Student: How does a nanobody grip a site that mixes an exposed strand edge, charged side chains and a partly hydrophobic loop? The target is a bacterial protein acetyllysine N-acetyltransferase.

Target sequence: MTNKLDKIKSNIVKSAELISKSKKVVLMTGAGISVDSGIPTFQGTEGLWARFGKPKMNAFSEFIKNKDSWWDREINHQRSPYVMELRRAIEKAKPNDAHYAICDIQKLGKINHIITQNIDGLHIESGSKNVIEIHGNRNYLRCVDCENRYRFSSPIFEKPLPCSNCGGVIKYDSVMFGEPIPKLMLKNSKNAIKECDLLIIVGSSSTVRPAAGLSWIAKSDGAKLIEVNINDTKLSSECEIILRGSSTDILPKLYKEISSL

Starting nanobody: QVQLQESGGGLVQPGGSLRLSCAASGTDISENRMGWYRQAPGKERELVASISKKGFIIYAESVEGRFTISRDNVKNTLYLQMNSLKPEDTAMYYCRDFESGSWGQGTQVTVSS

Structure prediction before any mutation:
């Protein structure tokens, strides 16, 4: 017990030193950072998949095939129980101490970009800048064809018209199961990773493509990796430093250590 | 038949504000989806904001939080309040009636120091 706590404290100090010496630091976040904001994860024993069953991975193709009826069901609140639970949790959620700690570290000039798998908007709500929401944002619509994004008044109560720019298909900005990540969003994420010398991975299982591939790109280009996670992941063995703990415990302590240097 | 007349453009410093107006005739804007588009030199015309008959509003991401679309159904006039203007907002601004497909002639907005 004491040796574990000493190891975590030592690794926080080492992480703060590494962050302070690095020239281009990128933070990559997943669902784990928002757990203490009340947003459920998909995976794990307490996740939505264990509670409600795993959804079909063809959601995007079903949307494209039946877009008019899909929107009819949406407007009439005819959604699966797990979609309803997730939407309710996101509507209630506020940034937690991990989100604020990241914003504070960034204000010190120590984080260049944030890439998040989360659609909850909490990084932006906490004041963070240069946030790339690689899976989209719950407050936007997006054209499948030209990738233009539109902020909309919530809740949605009428079917969107075809895209005003190209006439294409409009959907929520959130990336659906089976949907490729928008080309511009993926390009921006790759550019943010390019030439980074430190990647910090927070609350991500690192299993969902292409976000998982970004970590390997950074590693192959010579970046050092820091992992903040309660669990081991497929990337843990590749990480220079592992911070085993919850995001809301680890990140405020990391900020405090960085700010003392 | 449908005529849309934009006004309120001009030269403004970065950080300034303008209010565009689009007076409509030959159509009842309260019954139509209406919108503002803009076209910068060398670029394609892009949607800035739209408002439906029932009040569903969409904004382009680039203007979110800075621009506000509204209408006055008594005056049959569509508005675009533009705050915190940036040089990137420099463009010809057009009013559109989605039902008829009609466009106004445009009003120039120039943001420069």

Tutor: It has to match hydrogen bonds, charge and shape together. All structures here are computed, and changes in binding are a model's estimates, not measurements. Numbering is sequential along each chain, without an antibody scheme.

At the start, the binder's Ile57 and Tyr59 pair backbone to backbone with target Ser153 and Arg151. Its framework residues Glu61 and Glu64 form salt bridges with target Arg149 and Arg151, while CDR1 and CDR2 reach the target loop around Glu158.

Student: What happens with isoleucine in place of Phe56 and asparagine in place of Ile57, in the binder's CDR2?

Tutor: Predicted binding is far weaker. Phe56 lies against target Phe152, Ile156 and Phe157, and Ile57 pairs with target Ser153, but the variant has no reliable placement. Either substitution could be responsible.

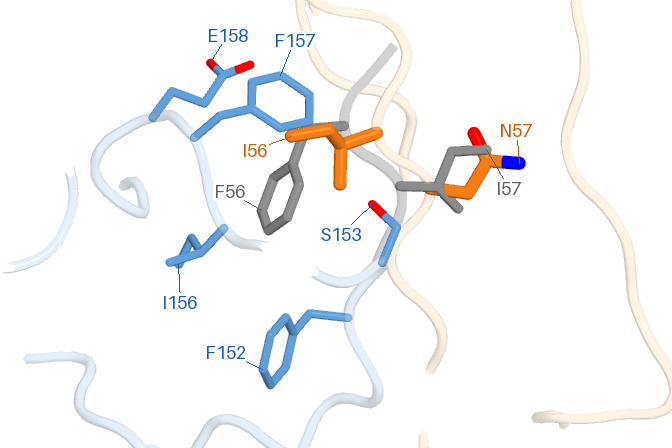
Isoleucine in place of Phe56 and asparagine in place of Ile57 are overlaid on the earlier pose, with old side chains gray, new ones orange, and target residues including Phe152, Ser153 and Phe157 blue. Here and below, any dashes link polar atoms that lie close in one sampled model; the text follows the consensus of the predictions, so the two can differ.

Student: And histidine in place of Arg33 in CDR1, with leucine in place of Ile57?

Tutor: This gives much weaker predicted binding. Arg33 forms a salt bridge with target Glu158 and touches Leu161. Shorter, mostly neutral histidine may not replace it, but the pose is too uncertain to tell, and Leu57 may share the blame.

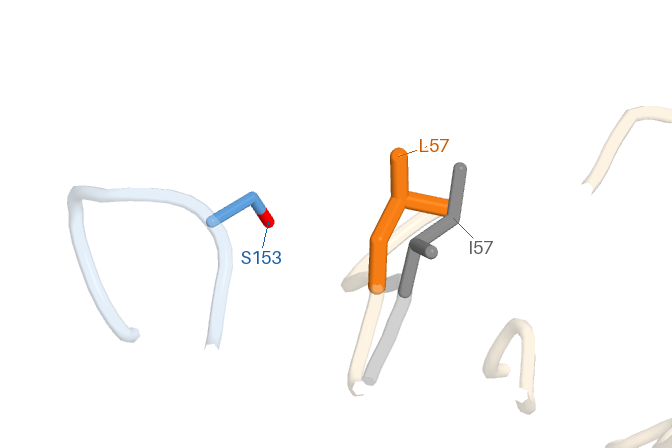
Leucine in place of Ile57 is shown with target Ser153.

Student: What about glycine in place of Ser52, leucine in place of Phe56 and leucine in place of Ile58, all in CDR2?

Tutor: Predicted binding is stronger, and this becomes the current lead. Ser52's hydrogen bond and Arg33's salt bridge to target Glu158 disappear, as do Ile57's bonds to target Ser153. Instead, the backbone of binder residues 53 to 56 hydrogen-bonds to Glu158. Leu56 trades target Phe152 for Glu158, while position 58 shifts from target Tyr150 to Leu141 and Phe152. Glycine may make room for the loop to cradle the carboxylate, though no substitution can be credited alone.

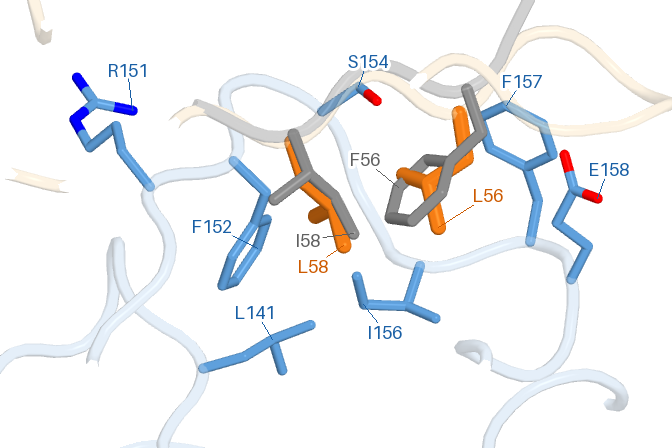
Leucines in place of Phe56 and Ile58 appear with target residues including Leu141, Phe152 and Glu158.

Student: What does tyrosine in place of Arg33 do to that lead?

Tutor: It strengthens predicted binding and is carried forward. Arg33, now without its salt bridge, only rests on target Leu161. Tyrosine keeps that contact and adds a hydrogen bond to the backbone of target Lys159, so a ring with a polar tip seems to suit this spot.

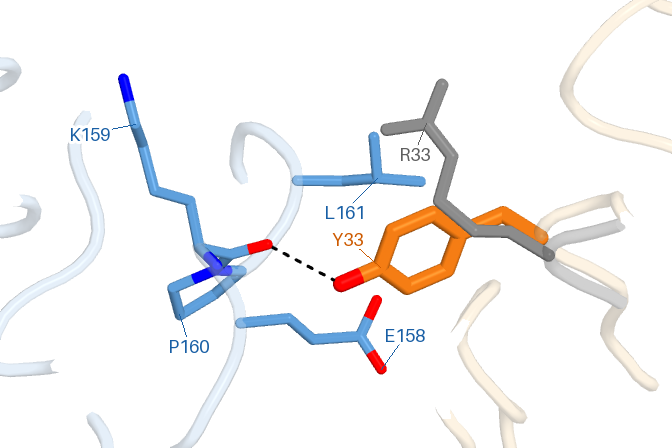
Tyrosine in place of Arg33 is shown with target Glu158 through Leu161.

Student: How about valine in place of Ile29 in CDR1 and proline in place of Lys53 in CDR2?

Tutor: The pair is predicted to bind more strongly, and both join the current lead. Position 29 has no lasting target contact before or after. Lys53's backbone bond to target Glu158 gives way to proline packing against that residue, and binder Leu56 leaves target Phe157. Proline might stiffen the loop usefully, but the contacts alone don't explain the gain.

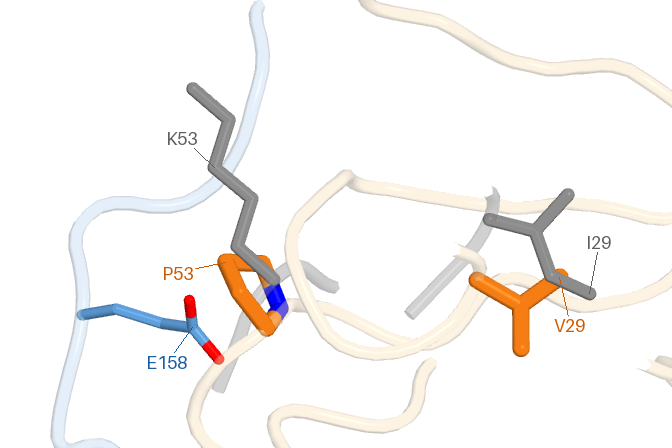
Proline in place of Lys53 and valine in place of Ile29 appear with target Glu158.

Student: And histidine in place of Gly52, with leucine in place of Ile57?

Tutor: Predicted binding falls sharply. In the current lead, Gly52 just grazes target Glu158, and Ile57 again pairs with target Ser153. The variant has no trustworthy pose, so crowding of Glu158 by histidine is only a possibility.

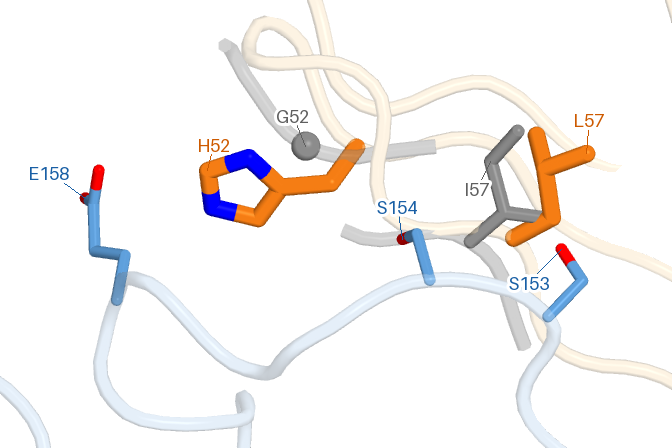
Histidine in place of Gly52 and leucine in place of Ile57 are shown with target Ser153, Ser154 and Glu158.

Student: What follows from leucine in place of Tyr33 and threonine in place of Ile57?

Tutor: Far weaker predicted binding. Leu33 retains target Leu161 but loses Glu158 and the bond to Lys159. Thr57 adds hydrogen bonds to target Ser153, and binder Leu56 regains target Phe157, yet CDR2 loses some packing on target Glu158, Pro160 and Tyr150. The losses apparently outweigh the added bonds.

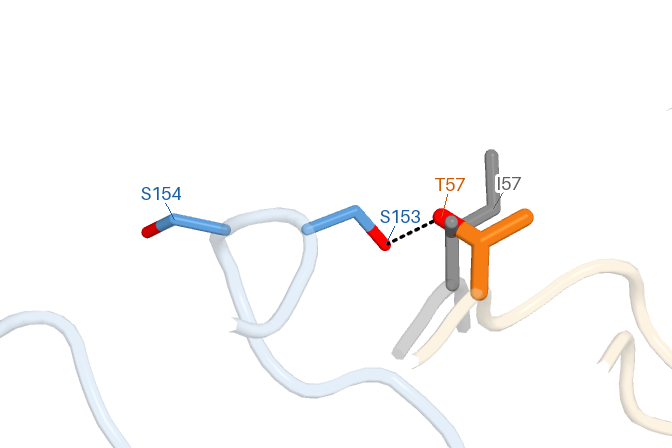
Threonine in place of Ile57 is shown with target Ser153 and Ser154.

Student: Suppose the binder has asparagine in place of Pro53 and tyrosine in place of Leu56?

Tutor: It is expected to bind much more weakly. Pro53 and Leu56 both lie against target Glu158, and Leu56 also meets target Ile156 and Pro160. A looser loop or a bulkier ring could spoil that fit, but the variant cannot be placed with confidence.

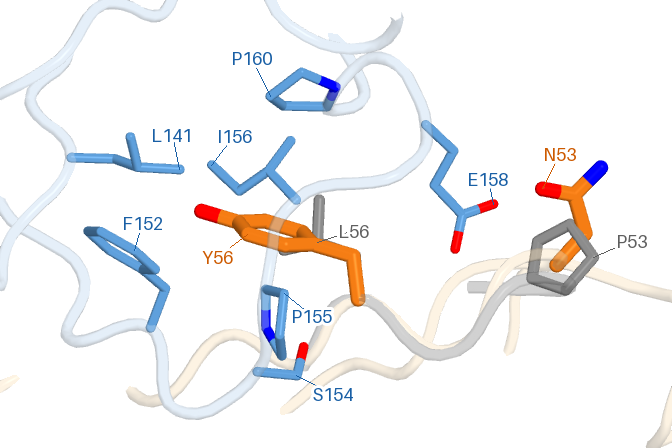
Asparagine in place of Pro53 and tyrosine in place of Leu56 are overlaid on the earlier pose near target Ile156, Glu158 and Pro160.

Student: What about serine in place of Asn32 in CDR1 and asparagine in place of Glu99 in CDR3?

Tutor: Predicted binding is about the same, so the current lead stays. Neither position steadily touches the target with either side chain.

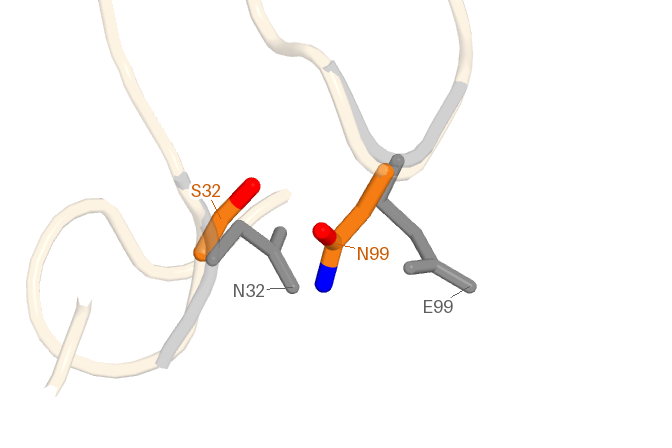
Serine in place of Asn32 and asparagine in place of Glu99 are shown, with no target residue close enough to draw.

Student: And arginine in place of Lys54, phenylalanine in place of Leu56 and threonine in place of Ile57?

Tutor: Together they weaken predicted binding. Arg54 adds packing and a hydrogen bond to target Phe157, and Phe56 adds target Phe152 and Phe157. Thr57 still hydrogen-bonds to target Ser153, but the backbone pairing is gone. That loss may matter, although the earlier threonine variant keeps the pairing, so threonine need not break it.

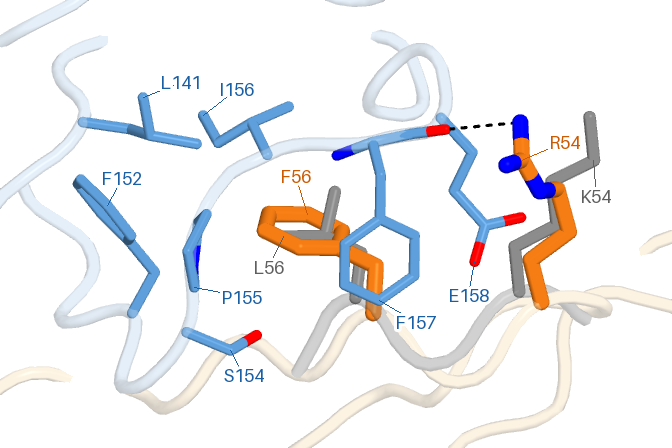
Phenylalanine in place of Leu56 and arginine in place of Lys54 appear with target residues including Phe152, Phe157 and Glu158.

Student: How does CDR1 take lysine in place of Glu31 and serine in place of Asn32?

Tutor: Predicted binding is essentially unchanged, and neither is kept. Both positions lack steady target contacts before and after, which probably explains why even a charge reversal matters little.

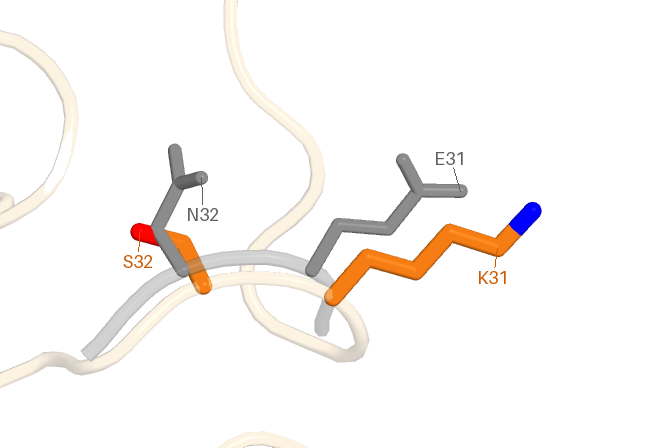
Lysine in place of Glu31 and serine in place of Asn32 are shown, with no target residue within drawing range.

Student: And glutamate in place of Lys54?

Tutor: That alone makes predicted binding far weaker. Lys54 lies against target Glu158 and bonds to it through its backbone, whereas the variant finds no dependable pose. Repulsion between neighbouring carboxylates is a likely cause.

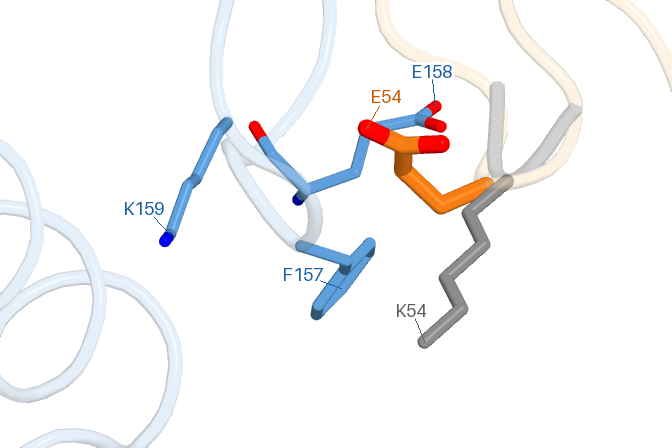
Glutamate in place of Lys54 is overlaid on the earlier pose beside target Phe157, Glu158 and Lys159.

Student: What about histidine in place of Pro53 and proline in place of Gly55?

Tutor: The prediction is much weaker binding. Pro53 touches target Glu158, and Gly55's backbone bonds to target Ser154 and Glu158. Proline lacks an amide hydrogen and restricts the backbone, which could disrupt this turn, but the new pose is uncertain and histidine may contribute.

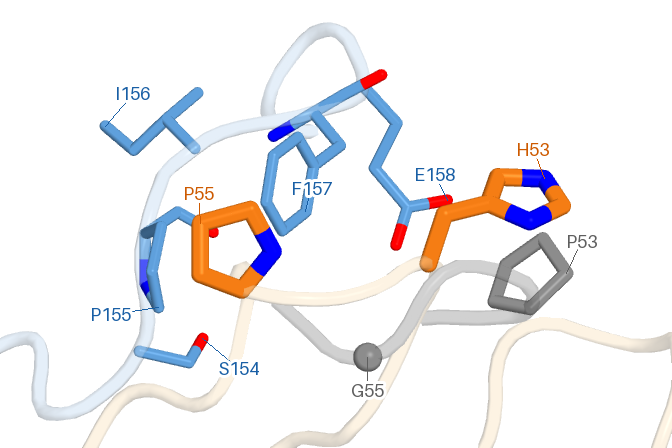
Proline in place of Gly55 and histidine in place of Pro53 are overlaid on the earlier pose beside target Ser154 through Glu158.

Student: And leucine in place of both Gly52 and Ile57?

Tutor: Modelled binding drops a long way. Leu52 presses on target Glu158, which glycine only grazes, while Leu57 loses the pairing with target Ser153 and merely brushes Arg151 and Phe152. Binder Tyr33 lets go of target Lys159 and Leu161, and binder Pro53 of Glu158. New contacts with target Ser164 and Phe157 apparently don't compensate. Bulk at 52 may displace the target loop, but every variant with Leu57 also fares badly, so the causes cannot be separated.

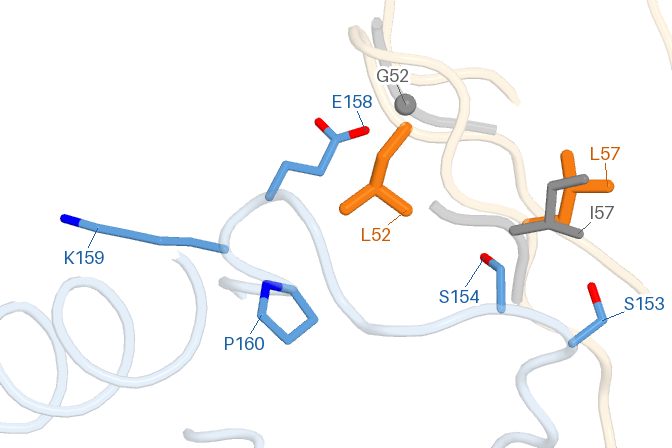
Leucines in place of Gly52 and Ile57 appear with target residues including Ser153, Glu158 and Lys159.

Student: What happens with glycine in place of Tyr59 in CDR2 and histidine in place of Phe98 in CDR3?

Tutor: Predicted binding holds about level, and the current lead stays. Gly59 preserves the backbone pairing with target Arg151, which needs no side chain, and histidine's ring rests on target Leu161 as phenylalanine's does.

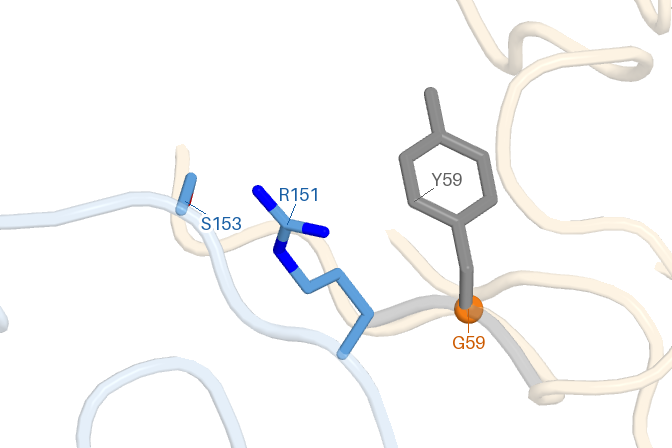
Glycine in place of Tyr59 is shown with target Arg151 and Ser153.

Student: Which design is best overall?

Tutor: The one carrying Val29, Tyr33, Gly52, Pro53, Leu56 and Leu58. Its predicted binding is far stronger than the starting nanobody's, and its interface is modelled with confidence.

Final nanobody: QVQLQESGGGLVQPGGSLRLSCAASGTDVSENYMGWYRQAPGKERELVASIGPKGLILYAESVEGRFTISRDNVKNTLYLQMNSLKPEDTAMYYCRDFESGSWGQGTQVTVSS

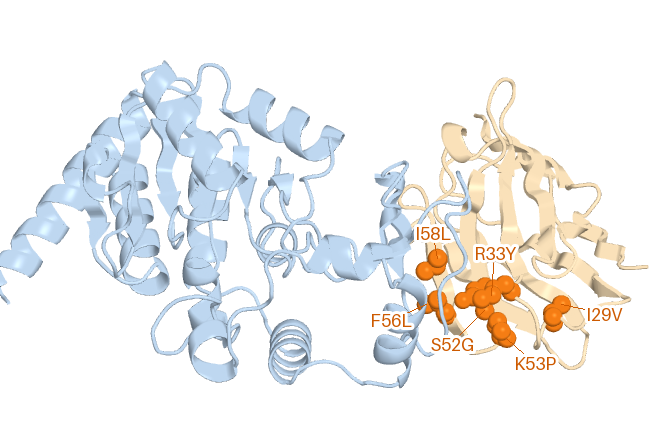
The whole final complex shows the target in pale blue and the binder in pale orange, with side chains that differ from the start as orange spheres.

Student: So what does this target want from a binder?

Tutor: The predictions favor a CDR2 turn that offers backbone hydrogen bonds to target Glu158, here built from Gly52, Pro53, Lys54, Gly55 and Leu56. They favor tyrosine at binder position 33, reaching target Lys159 and Leu161, and accept either ring tried at 98. In the best design, leucines at 56 and 58 cover the target's hydrophobic patch, while Ile57 and the backbone at 59 pair with target Ser153 and Arg151. Framework Leu47 covers target Tyr150, and acidic Glu61 and Glu64 meet the target's arginines, though no variant tests these.

Above all, the predictions argue against glutamate at binder position 54. Less certainly, since these come with other substitutions, they discourage bulk at 52, proline at 55, aromatic rings at 56 and replacing Ile57.